Client: The target is phosphoribosylpyrophosphate synthetase from Bacteroidota.

Target sequence: MAQSSEETLVSVLSSLKDEGFTLDFNLTQDCLECDDIRLHPQDFEIVRTIRLEGESDPDDNLIVYAIESRQGQKGTLLTPYGVYADESRSADLVAKLSVTRE

Starting minibinder: SRRRLKRIIEEYKEFIRDYGRERGISPELIEKILRAVEEGRKEERRRLLRELRKRYGNSNEVLKLVIALRRLFRAIMRLRRRQ

A model of the two together, with the target as the first chain:
């Protein structure tokens, strides 16, 4: 049973916005991107990972990453299926998004 | 509960409208999608979501909208079952 069945995407994003995670990062082949900001894997840390499970539809599974750059820029990244579903990405970027050892 | 589902549905609709506006997504396309979702027009919803992706690409903004719209649709279907 997924613990986040009562938690909504909207409530998660609102909470993160209140914590200062206001930028919308895009996932490119080798970095995260927002406007002129480009964060390669060595340029950011994943502060929090929040899984939002779709109970009976795998297309509804997603992960929300709270991202902080080395320059203190804060934002979010959403990925279906948690990592790199259906898209080609660099191995370094995928590895960083897949590993939440802490 | 039925009241919680109705609140969630309104939260998603408000988010989708505001976020789309903030990110420059066509308000007319957003309203067409919301209407198709609310009226249960599954084929029209799929067509409009394909149009959204085709026009705006696979940006994180589009991904957030698509996910929010799918969750809105799920909430509406759950509300209908509780009748």
């Amino acid at each position: 049973m997924a613990q986040s069945s009562e938690e909504t995407l909207v409530s998660v994003l609102s909470s993160l916005k209140d914590e200062g995670f206001t930028l919308d990062f895009n996932l490119t082949q080798d970095c995260l991107e927002c406007d002129d900001i480009r964060l390669h894997p060595q340029d950011f840390e994943i502060v929090r990972t929040i899984r939002l499970e779709g109970e009976s539809d795998p297309d509804d599974n997603l992960i929300v990453y709270a991202i902080e750059s080395r320059q203190g820029q804060k934002g979010t990244l959403l990925t279906p299926y948690g990592v790199y579903a259906d898209e080609s990405r660099s191995a370094d970027l995928v590895a960083k998004l897949s590993v939440t050892r802490e | 509960s039925r009241r919680r589902l109705k609140r969630i549905i309104e939260e998603y609709k408000e988010f989708i409208r505001d976020y789309g506006r903030e990110r420059g997504i066509s308000p007319e396309l957003i309203e067409k999608i919301l209407r198709a979702v609310e009226e249960g027009r599954k084929e029209e919803r799929r067509r409009l979501l394909r149009e959204l992706r085709k026009r705006y690409g696979n940006s994180n903004e589009v991904l957030k909208l698509v996910i929010a719209l799918r969750r809105l649709f799920r909430a509406i279907m759950r509300l209908r079952r509780r009748q």

Consultant: Every structure and binding outcome here is a computed prediction, not a measurement.

Client: The first round is F15I. In binder helix 1, Phe15 rests against the target's Val10 and Leu13. Is this replacement likely to hurt the interaction?

Consultant: Yes, it is predicted to hurt, and the variant has no reliable placement on the target. Isoleucine is hydrophobic too, but probably cannot cover that patch as the ring does. The starting design remains the template, our best so far.

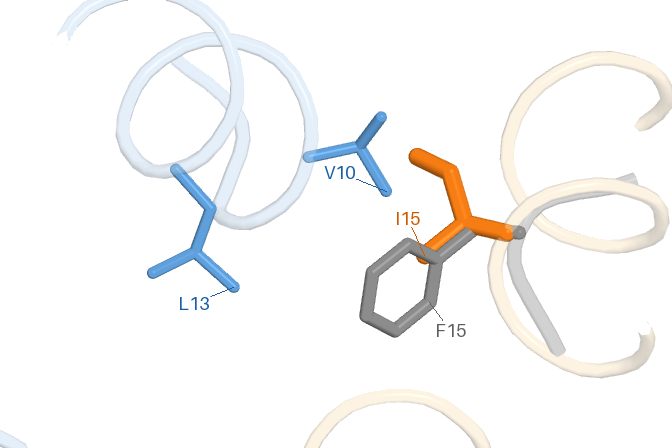
F15I overlaid on the earlier pose near target Val10 and Leu13, with the old side chain gray, the new one orange and target residues blue. The close-ups each come from a single predicted structure, whose polar contacts are dashed; only those that persist from model to model count as bonds in the text.

Client: Ala75, in binder helix 4, has no consistent target contact. Would A75H be worth keeping?

Consultant: Yes, predicted binding improves, so it enters the template. His75 makes no consistent contact either. Small changes appear elsewhere, including a hydrogen bond from binder Arg23 to the backbone of target Thr22, but they don't clearly explain the gain.

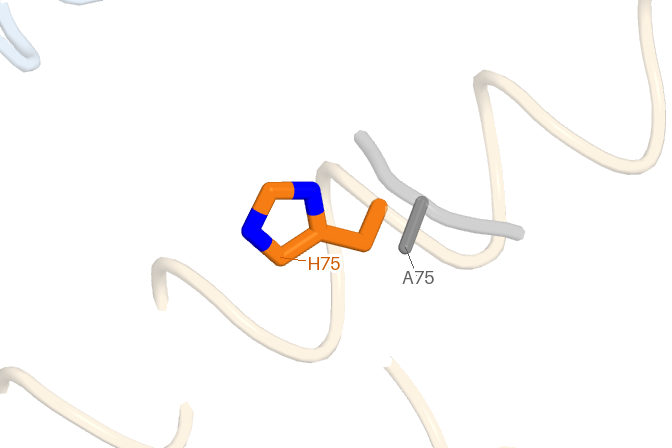
A75H, with no target residue near enough to draw.

Client: Binder Tyr12, in helix 1, touches target Val10, while binder Glu61, in helix 4, lies near the target's similarly charged Asp24 and Asp35. Claim: Y12H+E61D binds better than the template. Agree or disagree?

Consultant: Disagree; it is predicted to be about equal, so the template stands. The binder shifts, its His12 still touching Val10 and its Asp61 making no lasting contact. Histidine's ring may partly substitute for tyrosine's, though the replacements could also offset each other.

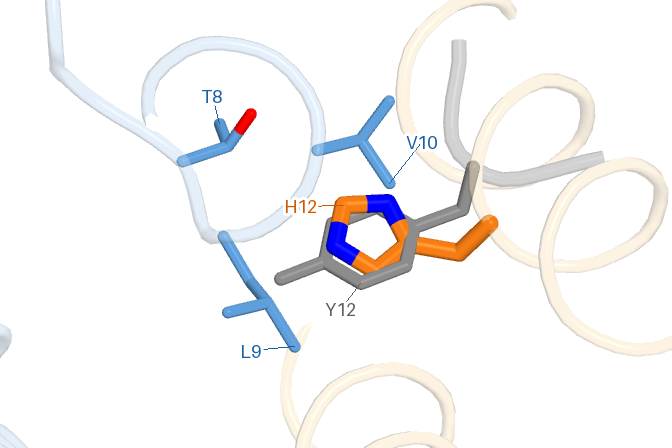
Y12H beside target Thr8, Leu9 and Val10.

Client: Back to binder Phe15, which covers target Val10 and Leu13. Is F15S likely to hurt?

Consultant: Yes, predicted binding falls sharply, with no dependable bound arrangement. Small, polar serine loses more than isoleucine does, which suggests this patch needs hydrophobic bulk. Phe15 stays.

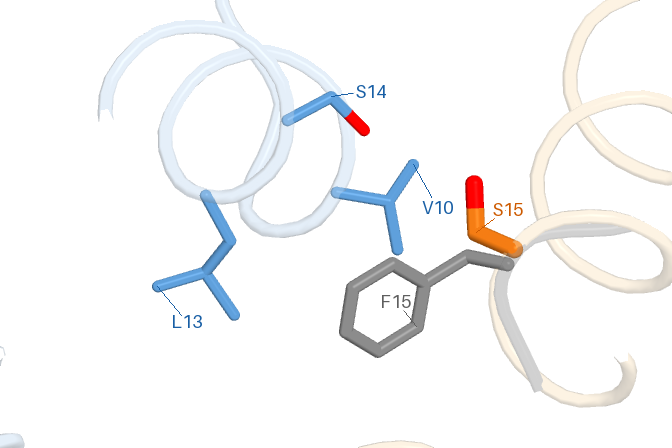
F15S overlaid on the earlier pose, with target Val10, Leu13 and Ser14.

Client: Arg70, in binder helix 4, only grazes target Asp60. If R70K were adopted, would it be worth keeping?

Consultant: Not especially; modelled binding barely changes, and Arg70 stays. Lys70 has no persistent target contact. The replacement preserves the positive charge, and there is probably little contact to lose.

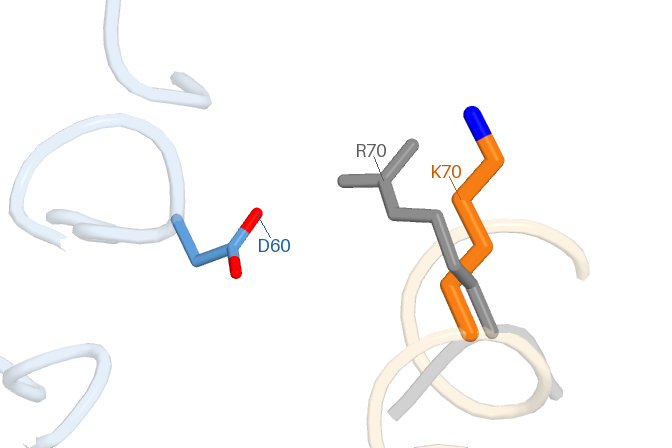
R70K near target Asp60.

Client: Ile8, in binder helix 1, leans on target Thr8. Claim: I8S is a better binder than the template. Agree or disagree?

Consultant: Disagree; it is expected to bind worse, and its position on the target becomes uncertain. Serine may give up useful nonpolar packing or make the helix less stable. We retain Ile8.

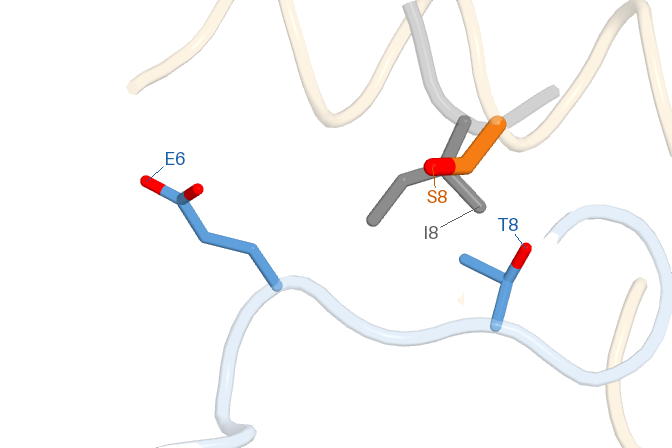
I8S with target Glu6 and Thr8.

Client: Lys64, in binder helix 4, forms a salt bridge with target Asp24, hydrogen-bonds to target Thr76 and lies against the target's Leu13 and Leu78. Is K64E likely to hurt?

Consultant: Yes, the predicted loss is large, and no trustworthy pose emerges. Glutamate would put a negative charge beside Asp24, presumably turning attraction into repulsion. Lys64 stays.

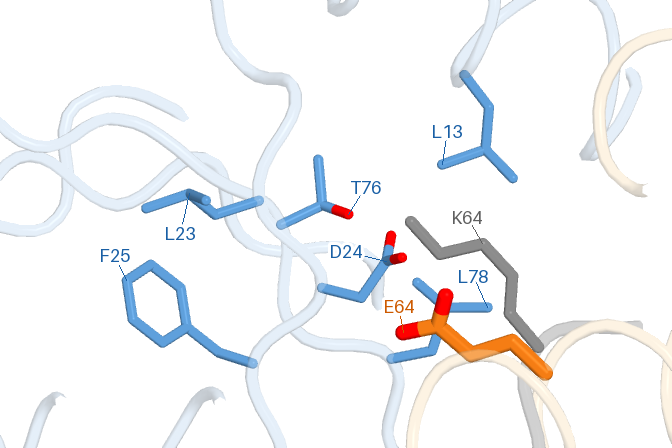
K64E overlaid on the earlier pose, among target Leu13, Asp24, Thr76 and Leu78.

Client: Arg4, early in binder helix 1, touches target Glu6 and forms a salt bridge with it. Would R4N be worth adopting?

Consultant: Not especially; computed binding hardly moves, so the template is unchanged. Asn4 loses that contact, suggesting the bridge contributes little, as is common for charge pairs exposed to water.

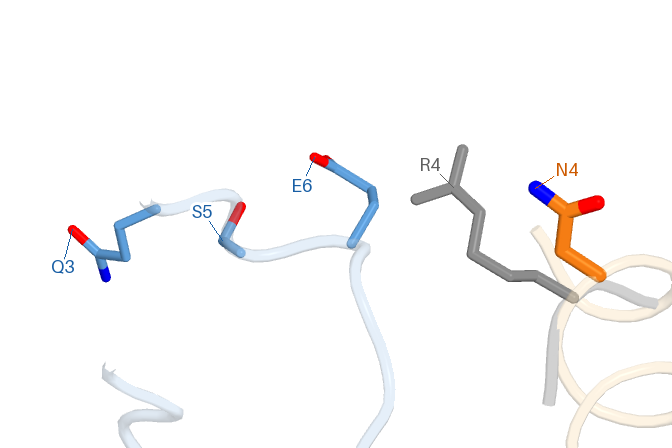
R4N near target Gln3, Ser5 and Glu6.

Client: Glu11, in binder helix 1, skims target Thr8 and Val10, and Ala68, in binder helix 4, scarcely reaches target Leu9. Claim: E11D+A68L binds better than the template. Agree or disagree?

Consultant: Agree, it is predicted to bind far better, and both replacements carry forward. Leu68 settles against Leu9, while Asp11 only brushes Val10. Added hydrophobic packing is a plausible reason, but this round cannot separate the two replacements.

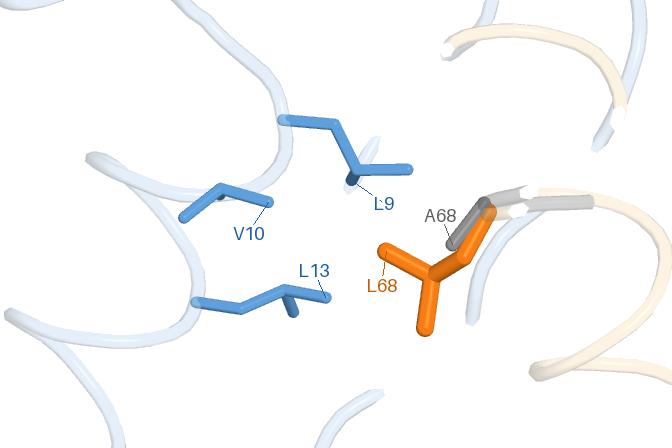
A68L with target Leu9, Val10 and Leu13.

Client: Binder Tyr12 now contacts target Thr8 and Val10 and hydrogen-bonds to the backbone of target Leu9. Arg74, in binder helix 4, forms salt bridges with target Asp57 and Asp60. Is Y12L+R74Y likely to hurt?

Consultant: Yes, it is predicted to hurt badly, so neither is kept. Leu12 holds only the Val10 contact, and Tyr74 lies against target Gly54 and Glu55 without the salt bridges. Losing the hydrogen bond, the charge pairing or both could be responsible.

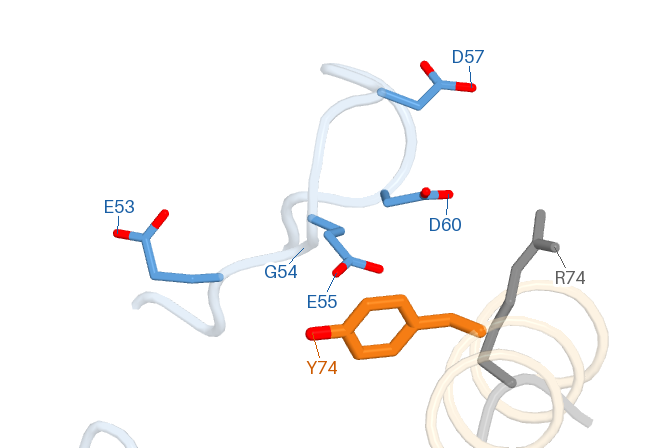
R74Y among target Gly54, Glu55, Asp57 and Asp60.

Client: Binder Glu61 still sits close to the negative charge of target Asp24. If E61P were adopted, would it be worth keeping?

Consultant: Yes, modelled binding improves, and it joins the template. Pro61 makes only slight contact with Asp24, so relief of repulsion is the likely benefit. Proline often disrupts helices, but is generally tolerated near their beginning, where this one appears to sit.

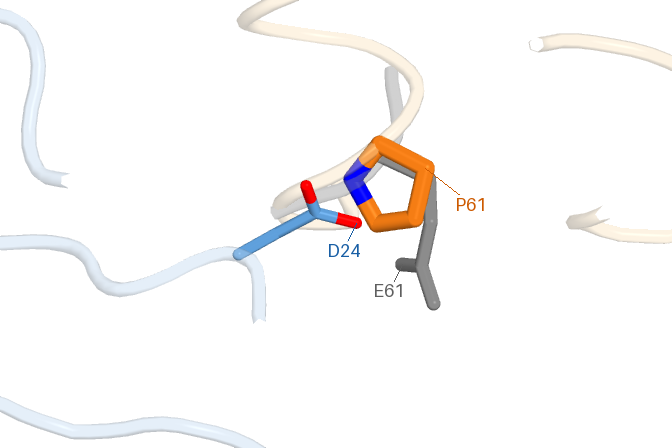
E61P beside target Asp24.

Client: Arg23, in binder helix 1, hydrogen-bonds to the backbone of target Thr22 and forms a salt bridge with target Asp24, which binder Pro61 just brushes. Claim: R23N+P61K binds better than the template. Agree or disagree?

Consultant: Disagree; predicted binding is far worse, and both are dropped. Asn23 hardly reaches Asp24 and loses both interactions, while Lys61 gains a salt bridge to target Asp35. That bridge may be poor compensation for Arg23's contacts, though removing the proline could also matter.

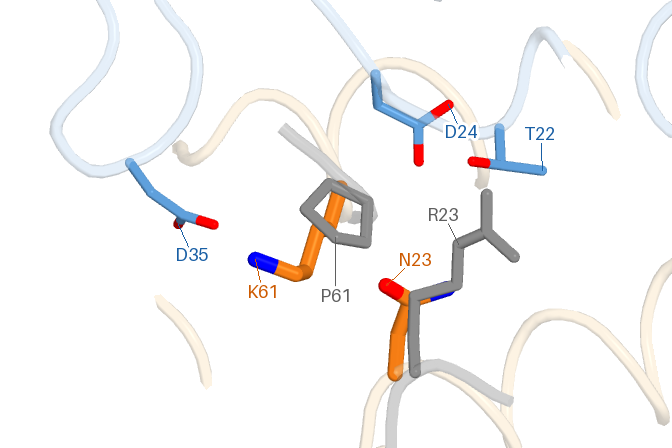
R23N+P61K with target Thr22, Asp24 and Asp35.

Client: Glu22, in binder helix 1, makes a salt bridge with target Lys17. Is E22W likely to hurt the interaction?

Consultant: Yes, binding is expected to weaken, so Glu22 stays. Trp22 rests against target Lys17 and Thr22, but this polar spot seems to reward an opposite charge more than a large ring.

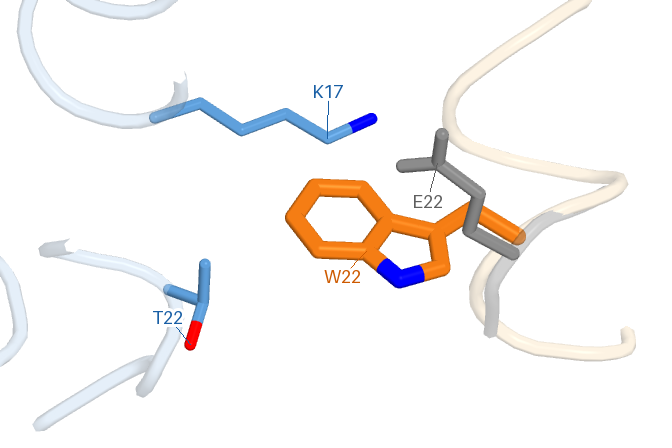
E22W beside target Lys17 and Thr22.

Client: Consider binder Tyr12 again, lying over target Thr8 and Val10 and bonded to the backbone of target Leu9. Would Y12E be worth keeping?

Consultant: No, predicted binding declines steeply, and Tyr12 remains. Glu12 touches only Val10, as leucine does in the earlier pair. It probably suffers from losing the ring and hydrogen bond while bringing charge to a hydrophobic patch. The tolerated histidine variant fits a preference for a ring, although it carries a second replacement.

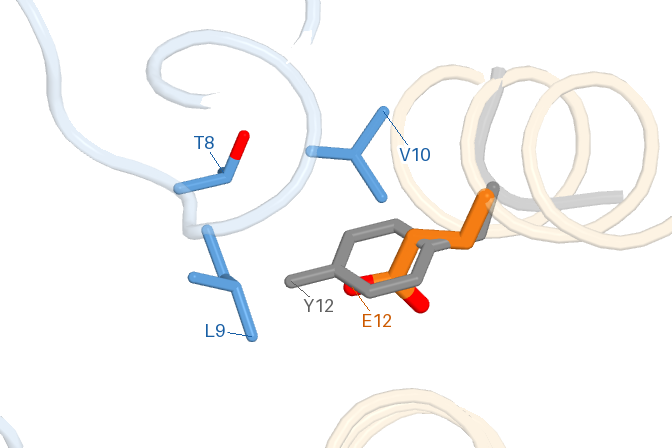
Y12E near target Thr8, Leu9 and Val10.

Client: Binder Leu68 sits against target Leu9. Claim: L68A is a better binder than the template. Agree or disagree?

Consultant: Disagree; it is computed to bind worse, so Leu68 stays. Ala68 scarcely reaches Leu9. Because binder Asp11 is still present, this reversal isolates the leucine and suggests its packing supplies at least part of the gain from E11D+A68L.

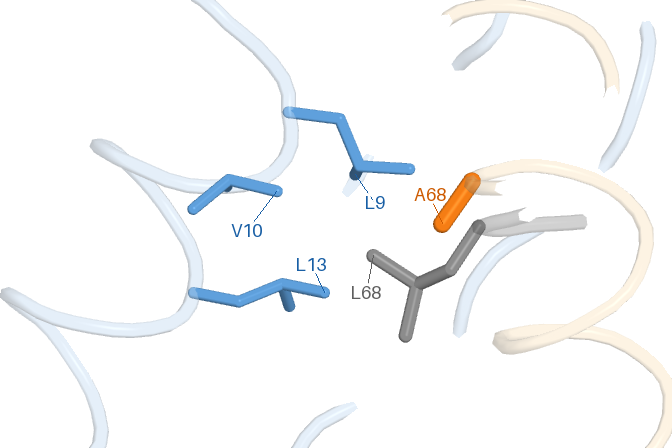
L68A with target Leu9, Val10 and Leu13.

Client: In binder helix 4, Asn60 hydrogen-bonds to target Glu33 and the backbone of target Asp24, while binder Ile67 contacts the target's Leu62 and Leu78. Is N60Q+I67A likely to hurt?

Consultant: No, it is predicted to help, and both enter the template. Gln60 lies along target Asp24, Phe25, Asn26, Leu77 and Leu78. It hydrogen-bonds to the Leu78 backbone, and its own backbone bonds to Asn26. Ala67 keeps only faint contacts, while binder Leu68 now also reaches target Val10 and Leu13. Glutamine's extra length may help, or alanine may let the helix settle closer; neither is tested alone.

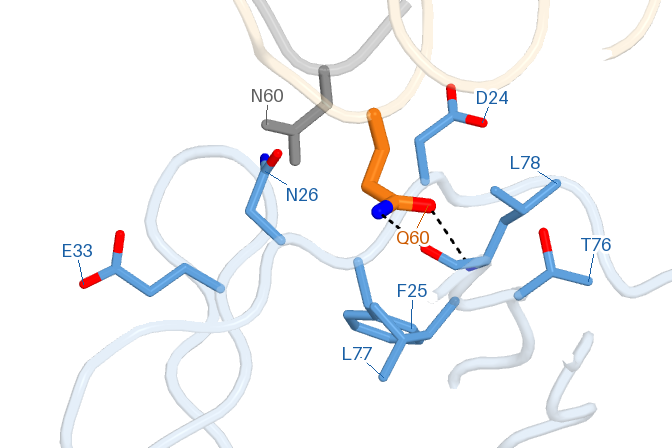
N60Q among target Asp24, Phe25, Asn26, Glu33, Leu77 and Leu78.

Client: Which design is best overall?

Consultant: This last template, carrying E11D+N60Q+E61P+I67A+A68L+A75H. It is predicted to bind far better than the start, with a confidently modelled interface.

Final sequence: SRRRLKRIIEDYKEFIRDYGRERGISPELIEKILRAVEEGRKEERRRLLRELRKRYGNSQPVLKLVALLRRLFRHIMRLRRRQ

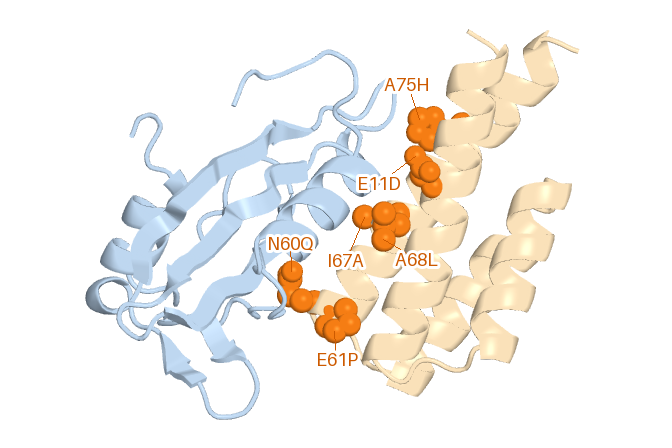
The final complex, with the target pale blue, the binder pale orange and side chains that differ from the start as orange spheres.

Client: What does this target want from a binder?

Consultant: The predictions favor large side chains over the target's hydrophobic Leu9, Val10 and Leu13. The binder supplies aromatic Tyr12, with its hydrogen bond to the target backbone, plus Phe15 and Leu68.

Around target Asp24, they favor positive charge from binder Lys64 and probably Arg23, with uncharged proline rather than glutamate at binder position 61. Binder Tyr19 also hydrogen-bonds to that aspartate, though its contribution is untested. Binder Gln60 and Ala67 are favored as a pair, and His75 for reasons the contacts leave unclear.

Elsewhere, binder Glu22 complements target Lys17. The binder's Arg70, Arg74 and Arg78 meet the acidic stretch of target Glu55, Asp57 and Asp60, and binder Arg71 bonds to the target backbone, although none of these arginines is individually shown to be necessary.

On the binder, the predictions argue against shrinking Ile8, Phe15 or Leu68, placing negative charge at position 12 or 64, and trading Glu22's salt bridge for bulk.